# Mutating a nanobody against an AraC family transcriptional regulator

The target is an AraC family transcriptional regulator from Paenibacillaceae, possibly a single domain of it, and the binder is a nanobody (VHH). Every structure here is computed, and every statement about binding rests on a prediction of the interface, not a measurement.

Target sequence: MAFFQDFLTQSAALFQHKKAESDHITSFVFDYVNRHFGSDLSLDIVSAKLNITGAYLSTYFKEKTGTTFTDYINSVRMSKAMELLKDTDLKIQDIAQLVGYYNVASFNRVFKKHSGLTPSEFRRTGSSTD

Starting nanobody: QVQLQESGGGVVGPGGSLRLACAFSGRTSSIIQLAWFRQTPGEERDFVAAIQWASGGTSYGDFVEGRFTITRDNAKNTVNLQMNFLKPEDTADYYCAALAYTSRGELSLYWGQGTQVTVSS

Backbone model:
Amino acid sequence: MAFFQDFLTQSAALFQHKKAESDHITSFVFDYVNRHFGSDLSLDIVSAKLNITGAYLSTYFKEKTGTTFTDYINSVRMSKAMELLKDTDLKIQDIAQLVGYYNVASFNRVFKKHSGLTPSEFRRTGSSTD
Amino acid sequence: QVQLQESGGGVVGPGGSLRLACAFSGRTSSIIQLAWFRQTPGEERDFVAAIQWASGGTSYGDFVEGRFTITRDNAKNTVNLQMNFLKPEDTADYYCAALAYTSRGELSLYWGQGTQVTVSS
């Protein structure tokens, strides 16, 4: 058991290294999402840019990165929203729109799930903690 | 590292039209989207319109109600706001903004100096 677990751990590390060096699909997704987080980012739109199916992209991305395509998009959008909350005085609903959410209710729900705080709470604590 | 300069503001009667322009320069390849905001004295800035740099997708604040159109002119490095059927409530300072990455990879919002629109009855 210990020998088998150690072998799997070493093999996984090697595969992750090889994946990072040669994986043009995940690299494309990372770059595309960071450049277009305010736009519509469906599996269909992004997979079309790669000339693959949405189903293939969904499975491939999860296997290579350990996270779903949708969860990755939300995490990028939340990271950008956190930057805007700290660095600007924009209304929360306007930040939501800039980072790709159609309505503030969806944004607030995802933000609280991601950070544990509402956007208003996050902005307030960021100011006080300096 | 993105510089913005608005123009086209002025005085117009109710129901009239104006076309605002925003020239942008500097690290323009880092721009994610361009936007217009407006502000009256003592109020928060309000979102007016945005255009995505790569896709050309647009969005508008609810108060626009189809009266304004944002466009981008790639040849001139400008973004424009066509404003039709103007109302006294549209009187404000209008600001162009660029959401862009800094040279250190951080997201930042760059502002122009503003242009005044006055809709007088």
């Amino acid at each position: 058991m210990a020998f088998f677990q150690d072998f799997l751990t070493q093999s996984a590390a090697l595969f992750q290294h090889k994946k990072a060096e040669s994986d043009h699909i995940t690299s494309f997704v990372f770059d595309y999402v960071n450049r277009h987080f305010g736009s519509d980012l469906s599996l269909d739109i992004v997979s079309a840019k790669l000339n693959i199916t949405g189903a293939y992209l969904s499975t491939y991305f999860k296997e290579k990165t350990g996270t779903t395509f949708t969860d990755y998009i939300n995490s990028v959008r939340m990271s950008k929203a956190m930057e805007l909350l700290k660095d600007t005085d924009l209304k929360i609903q306007d930040i939501a729109q800039l980072v790709g959410y159609y309505n503030v209710a969806s944004f607030n729900r995802v933000f609280k799930k991601h950070s544990g705080l509402t956007p208003s709470e996050f902005r307030r604590t960021g100011s006080s903690t300096d | 590292q993105v510089q913005l300069q608005e123009s086209g503001g002025g005085v117009v009667g109710p129901g009239g039209s104006l076309r605002l322009a925003c020239a942008f320069s500097g690290r323009t390849s880092s721009i994610i989207q361009l936007a217009w905001f407006r502000q009256t004295p003592g109020e928060e800035r309000d979102f007016v319109a945005a255009i995505q740099w790569a896709s050309g997708g647009t969005s508008y604040g609810d108060f626009v109600e189809g009266r304004f159109t944002i466009t981008r002119d790639n040849a001139k490095n400008t973004v424009n706001l066509q404003m039709n059927f103007l109302k006294p409530e549209d009187t404000a300072d209008y600001y162009c903004a660029a959401l862009a990455y800094t040279s250190r990879g951080e997201l930042s919002l760059y502002w122009g100096q503003g242009t005044q629109v006055t809709v007088s009855s």

Residues are numbered sequentially along each chain, not by an antibody scheme. The starting design binds in the model through its framework as well as its loops. In the framework, F37 and W111 pack on target L90, E44 and D46 meet target K91, and F47 lies against target D94 and Q97. In CDR1, I32 rests on target R35 and F37. CDR2 faces the target loop from H36 to S39, while CDR3 reaches across target N34, F37, K80, E83, T88 and L90. Mutations always refer to the nanobody, and each mutant is built on and compared with the current lead, initially this design.

Mutant 1. L107P/L109R gives a large predicted loss. In CDR3, L107 packs on target F37 and K80 and hydrogen-bonds through its backbone to target E83, while L109 packs on target T88 and L90. The mutant has no reliable pose. Proline restricts the backbone and arginine brings charge to a largely nonpolar patch, so either could be responsible.

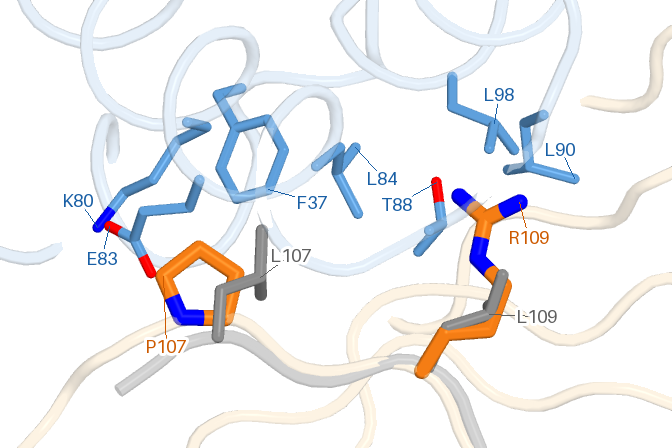
L107P/L109R overlaid on the earlier pose near target F37, K80, E83 and L90, with old side chains gray, new ones orange and target residues blue. Each close-up shows one of several predicted models, with close polar atoms joined by dashes; the text counts only contacts that most of the models share.

Mutant 2. S55L also brings a large predicted loss. This CDR2 serine only grazes target S39, and with leucine the model finds no dependable placement for the nanobody. So slight an original contact does not explain the result.

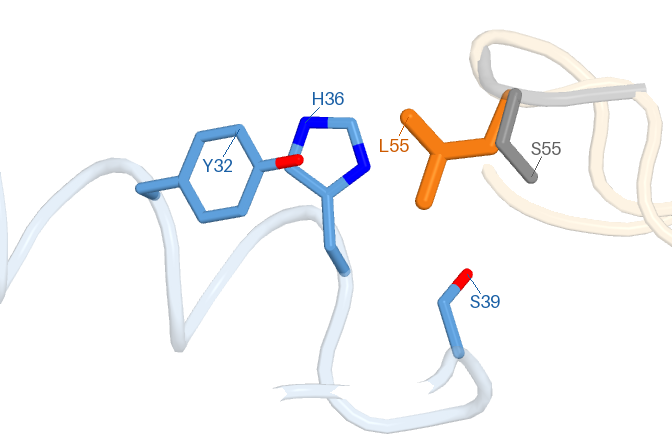
S55L overlaid on the earlier pose, beside target Y32, H36 and S39.

Mutant 3. With S59D/Y101F, the predicted loss is again large. S59 in CDR2 merely brushes target Q97, whereas Y101 in CDR3 packs on target N34 and K80 and hydrogen-bonds to both. The mutant adds a charge and removes a hydroxyl, and with no trustworthy pose, neither can be singled out.

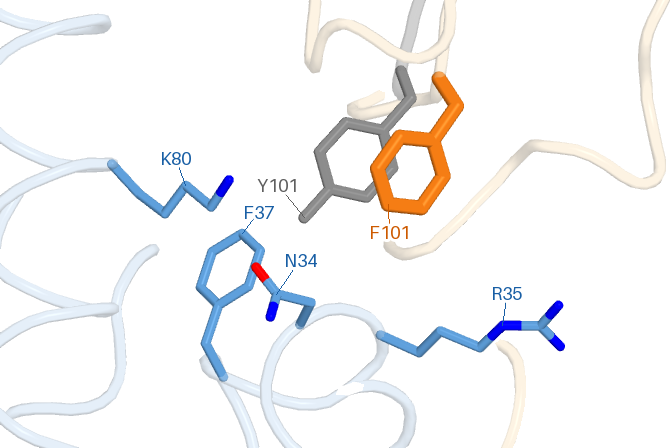
Y101F overlaid on the earlier pose, among target N34, R35, F37 and K80.

Mutant 4. E106R produces a large predicted gain and becomes the current lead. The CDR3 glutamate makes little contact with target E83. Arginine packs on that residue and forms a salt bridge with target D87, while nanobody F47 picks up target L98. This stretch of target helix is acidic, so the benefit may come from removing a negative charge, adding a positive one, or both.

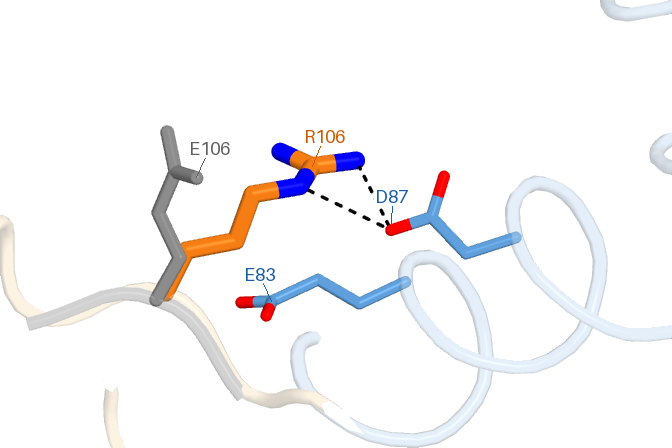
E106R beside target E83 and D87.

Mutant 5. A54N leaves the prediction essentially unchanged. In CDR2, alanine packs on target H36. Asparagine keeps that packing and adds a hydrogen bond to the histidine, while nanobody F47 loses target L98. The extra bond brings no net benefit, and A54 stays.

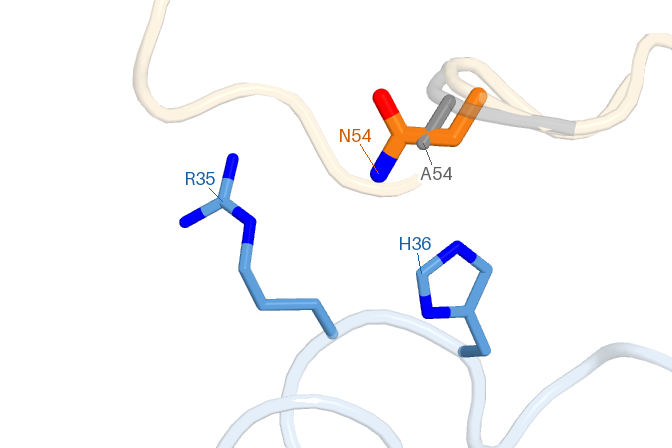
A54N beside target R35 and H36.

Mutant 6. A large predicted loss follows I32W. The CDR1 isoleucine packs on target R35 and F37, whereas tryptophan lies on target F37, K80 and L84, and the whole pose shifts. New contacts appear, including some between CDR2 and target H36, but nanobody L99 leaves target F37 and nanobody F47 loses its backbone hydrogen bond to target D94. The indole is probably too bulky for the original arrangement.

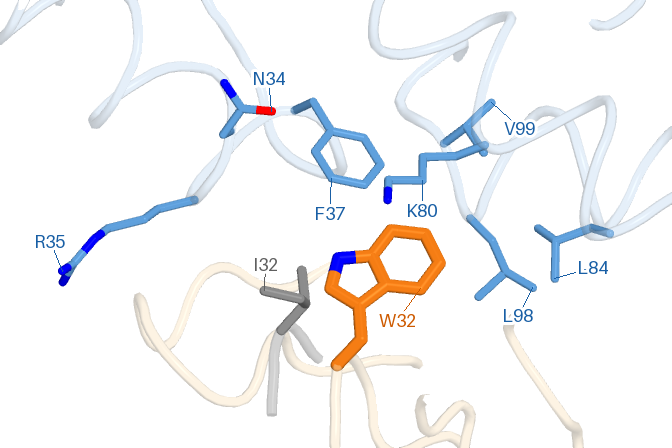
I32W with target R35, F37, K80, L84 and their neighbors.

Mutant 7. Y101H causes a large predicted loss, and no convincing pose remains. Tyrosine hydrogen-bonds to the backbone of target N34 and to target K80, on which it also packs. Histidine is shorter and may place its polar atoms poorly here, although the contacts cannot establish that.

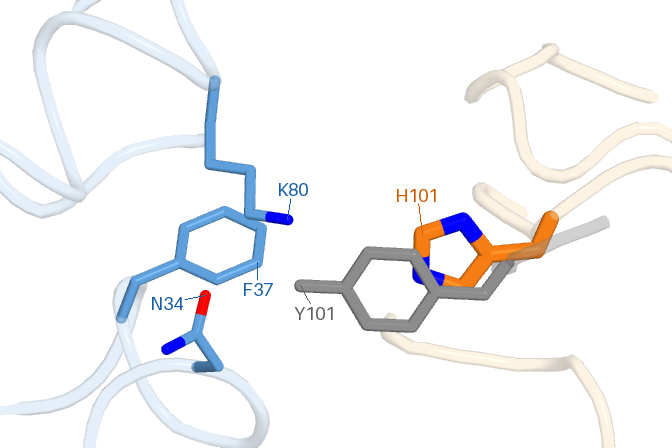
Y101H near target N34, F37 and K80.

Mutant 8. For Y101T/L109F, the result is a large predicted loss. Threonine replaces the tyrosine lying by target N34 and K80, and phenylalanine enlarges the side chain on target T88 and L90. The complex can no longer be modelled with confidence, and the two effects cannot be separated.

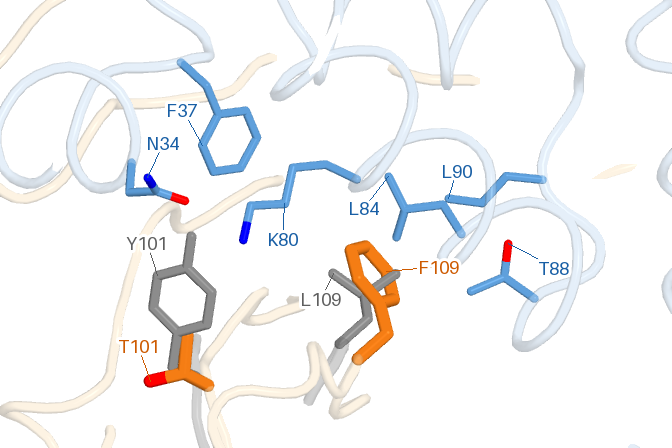
Y101T/L109F near target N34, K80, T88 and L90.

Mutant 9. R104S/R106S yields neither a predicted gain nor a loss, so the current lead stands. Position 104 in CDR3 has no stable target contact with either residue. S106 gives up the salt bridge to target D87 and only skims target E83. Unless R104S compensates, this suggests that mutant 4 owed more to removing glutamate than to forming the bridge.

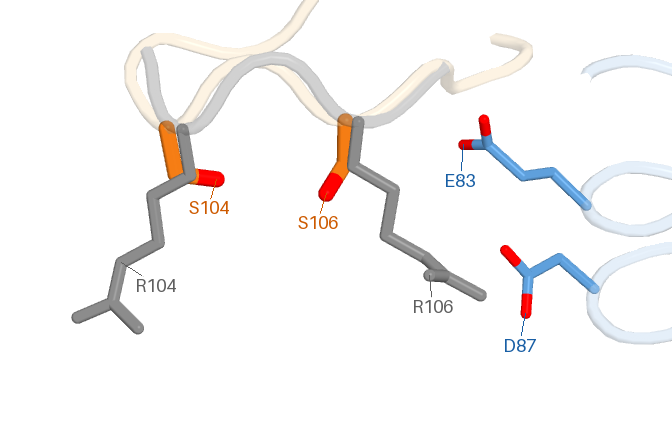
R104S/R106S with target E83 and D87.

Mutant 10. A54E delivers a clear predicted gain and is carried forward. Where alanine simply packs on target H36, glutamate packs, hydrogen-bonds and also forms a salt bridge with target R35. Nanobody Q52 regains a hydrogen bond to target S39. Asparagine also bonded to the histidine, without benefit, so pairing with the arginine is the likelier source of the gain.

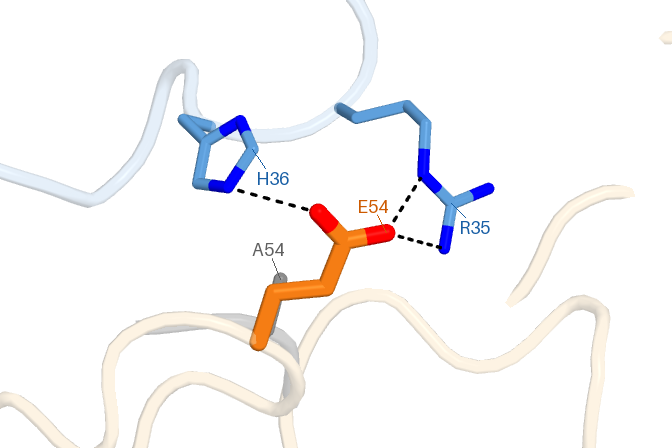
A54E beside target R35 and H36.

Mutant 11. W53K makes no appreciable predicted difference and is not kept. The CDR2 tryptophan has only a glancing contact with target R35, and lysine has no lasting contact at all. Nanobody I32 and E54 lose their packing on target R35 and H36, respectively, at no evident cost. Position 53 appears peripheral.

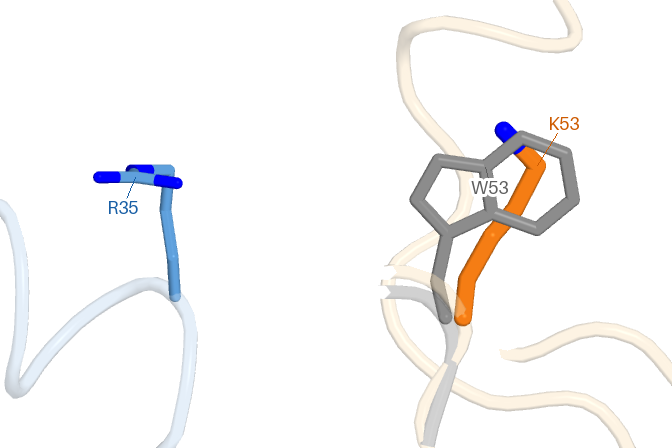
W53K near target R35.

Mutant 12. Y101Q/L107R leads to a large predicted loss, with no credible pose. Both original side chains pack on target K80, and L107 also covers target F37. Arginine could be repelled by the lysine and would suit the aromatic patch less well, but the glutamine may contribute too.

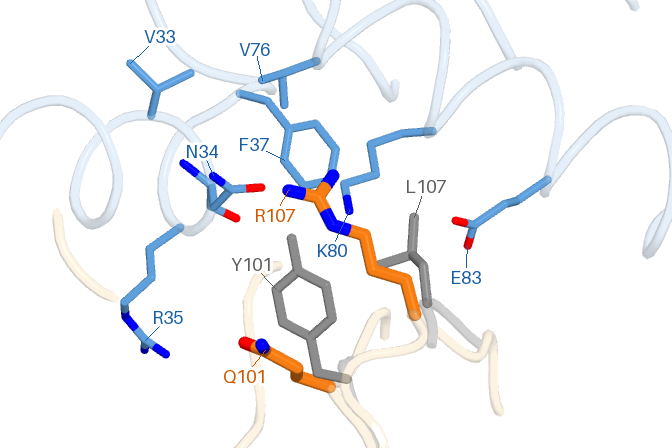
Y101Q/L107R overlaid on the earlier pose, around target N34, F37, K80 and E83.

Mutant 13. Q52D/S55L achieves a clear predicted gain and becomes the current lead. In CDR2, Q52 packs on target G38 and S39 and hydrogen-bonds to the serine. D52 gives up the packing but hydrogen-bonds to both target H36 and S39. L55 packs on target H36, where serine only grazed target S39. S55L alone was damaging in the starting design, so its effect evidently depends on the surrounding sequence. This comparison cannot divide the credit between the two mutations.

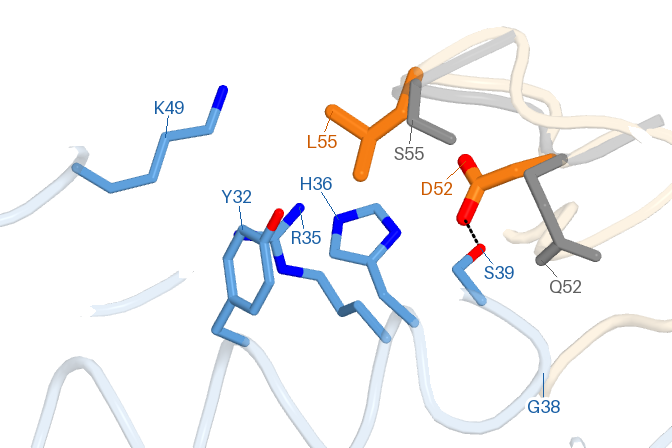
Q52D/S55L with target H36, G38, S39 and nearby residues.

Mutant 14. D52T incurs a large predicted loss. Threonine packs on target S39 and keeps a hydrogen bond to it, but the bond to target H36 disappears, as does the packing of nanobody F47 on target L98. A short, neutral side chain seems unable to serve both partners as the carboxylate does.

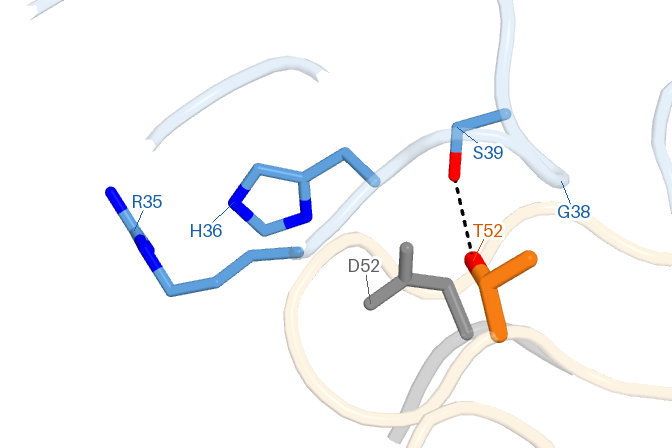
D52T with target R35, H36, G38 and S39.

Mutant 15. The prediction holds level with Y101I, and tyrosine is retained. Isoleucine loses the hydrogen bonds to target N34 and K80 and scarcely reaches either. Nanobody G105 gains a backbone hydrogen bond to target K80, while L109 leaves target T88. The tyrosine's bonds therefore appear dispensable in this background.

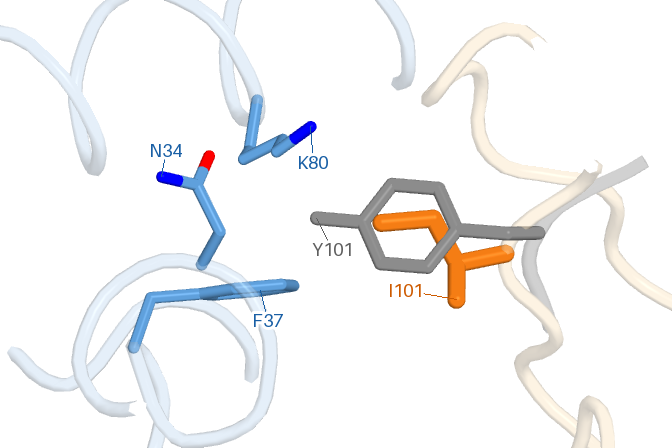
Y101I near target N34, F37 and K80.

Mutant 16. Y101V likewise shows no real predicted change and is set aside. Valine makes no persistent target contact, so even the packing on target N34 and K80 can be spared. Lost tyrosine contacts alone thus cannot readily explain mutant 7. Histidine itself may be unsuitable, or the improved CDR2 may now make the interface more tolerant.

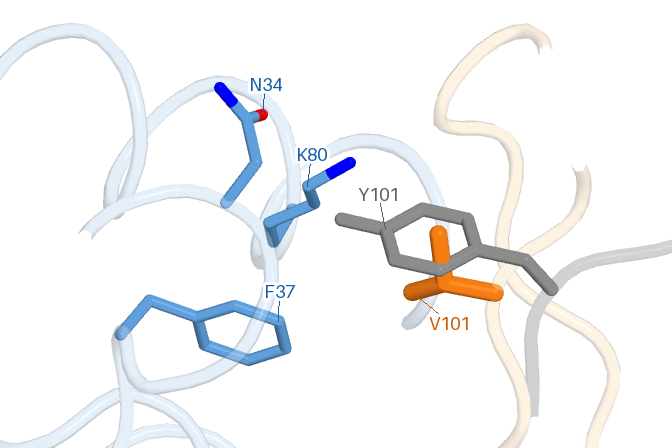
Y101V near target N34, F37 and K80.

Mutant 17. L109W results in a clear predicted loss. Leucine packs on target T88 and L90, whereas tryptophan trades T88 for target L84 and L98, and nanobody L107 loses its own contact with target L84. The larger ring seems to compete with its neighbor for the same hydrophobic surface.

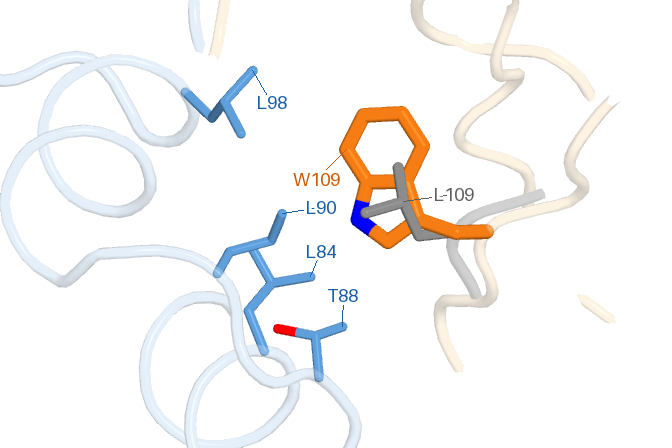
L109W among target L84, T88, L90 and L98.

Mutant 18. D52N suffers a large predicted loss. Asparagine retains the hydrogen bond to target S39 but not the one to target H36. Nanobody F47 and Y101 also lose their packing on target L98 and N34, respectively. Because asparagine nearly matches aspartate in shape, the result points to the carboxylate and its two bonds, in agreement with D52T.

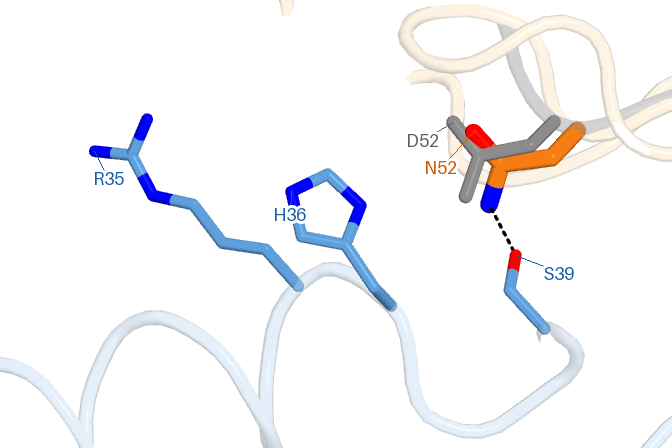
D52N beside target R35, H36 and S39.

The best design is mutant 13, which carries Q52D/A54E/S55L/E106R. It has a confidently modelled interface and shows a large predicted gain over the start.

Final nanobody: QVQLQESGGGVVGPGGSLRLACAFSGRTSSIIQLAWFRQTPGEERDFVAAIDWELGGTSYGDFVEGRFTITRDNAKNTVNLQMNFLKPEDTADYYCAALAYTSRGRLSLYWGQGTQVTVSS

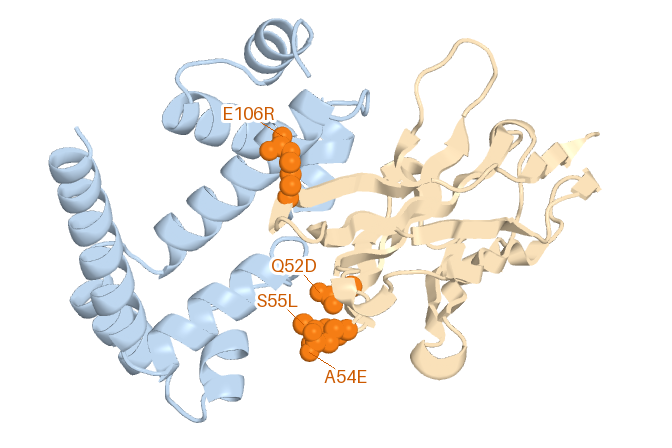
The final complex, with the target pale blue, the nanobody pale orange and the side chains that differ from the start as orange spheres.

The predictions favor a binder that presents carboxylates to target R35, H36 and S39: aspartate at nanobody position 52 to span the histidine and serine, and glutamate at 54 to pair with the arginine. Neutral substitutes do less well at both, and leucine at 55 is supported only in this setting. Opposite target E83 and D87, position 106 is best kept free of negative charge, with arginine suitable but apparently not essential.

Over target F37, L84 and L90, the predictions favor keeping the moderate-sized aliphatic side chains I32, L107 and L109, and avoiding tryptophan at 32 or 109. Proline or arginine at 107, and arginine or phenylalanine at 109, are suspect, though seen only in double mutants. The framework contacts with target L90, K91, D94 and Q97 persist in the final design but are not tested by mutation. Positions 53 and 104 appear permissive, and 101 accepts isoleucine or valine in the final design, although histidine there brings a large predicted loss in an earlier one.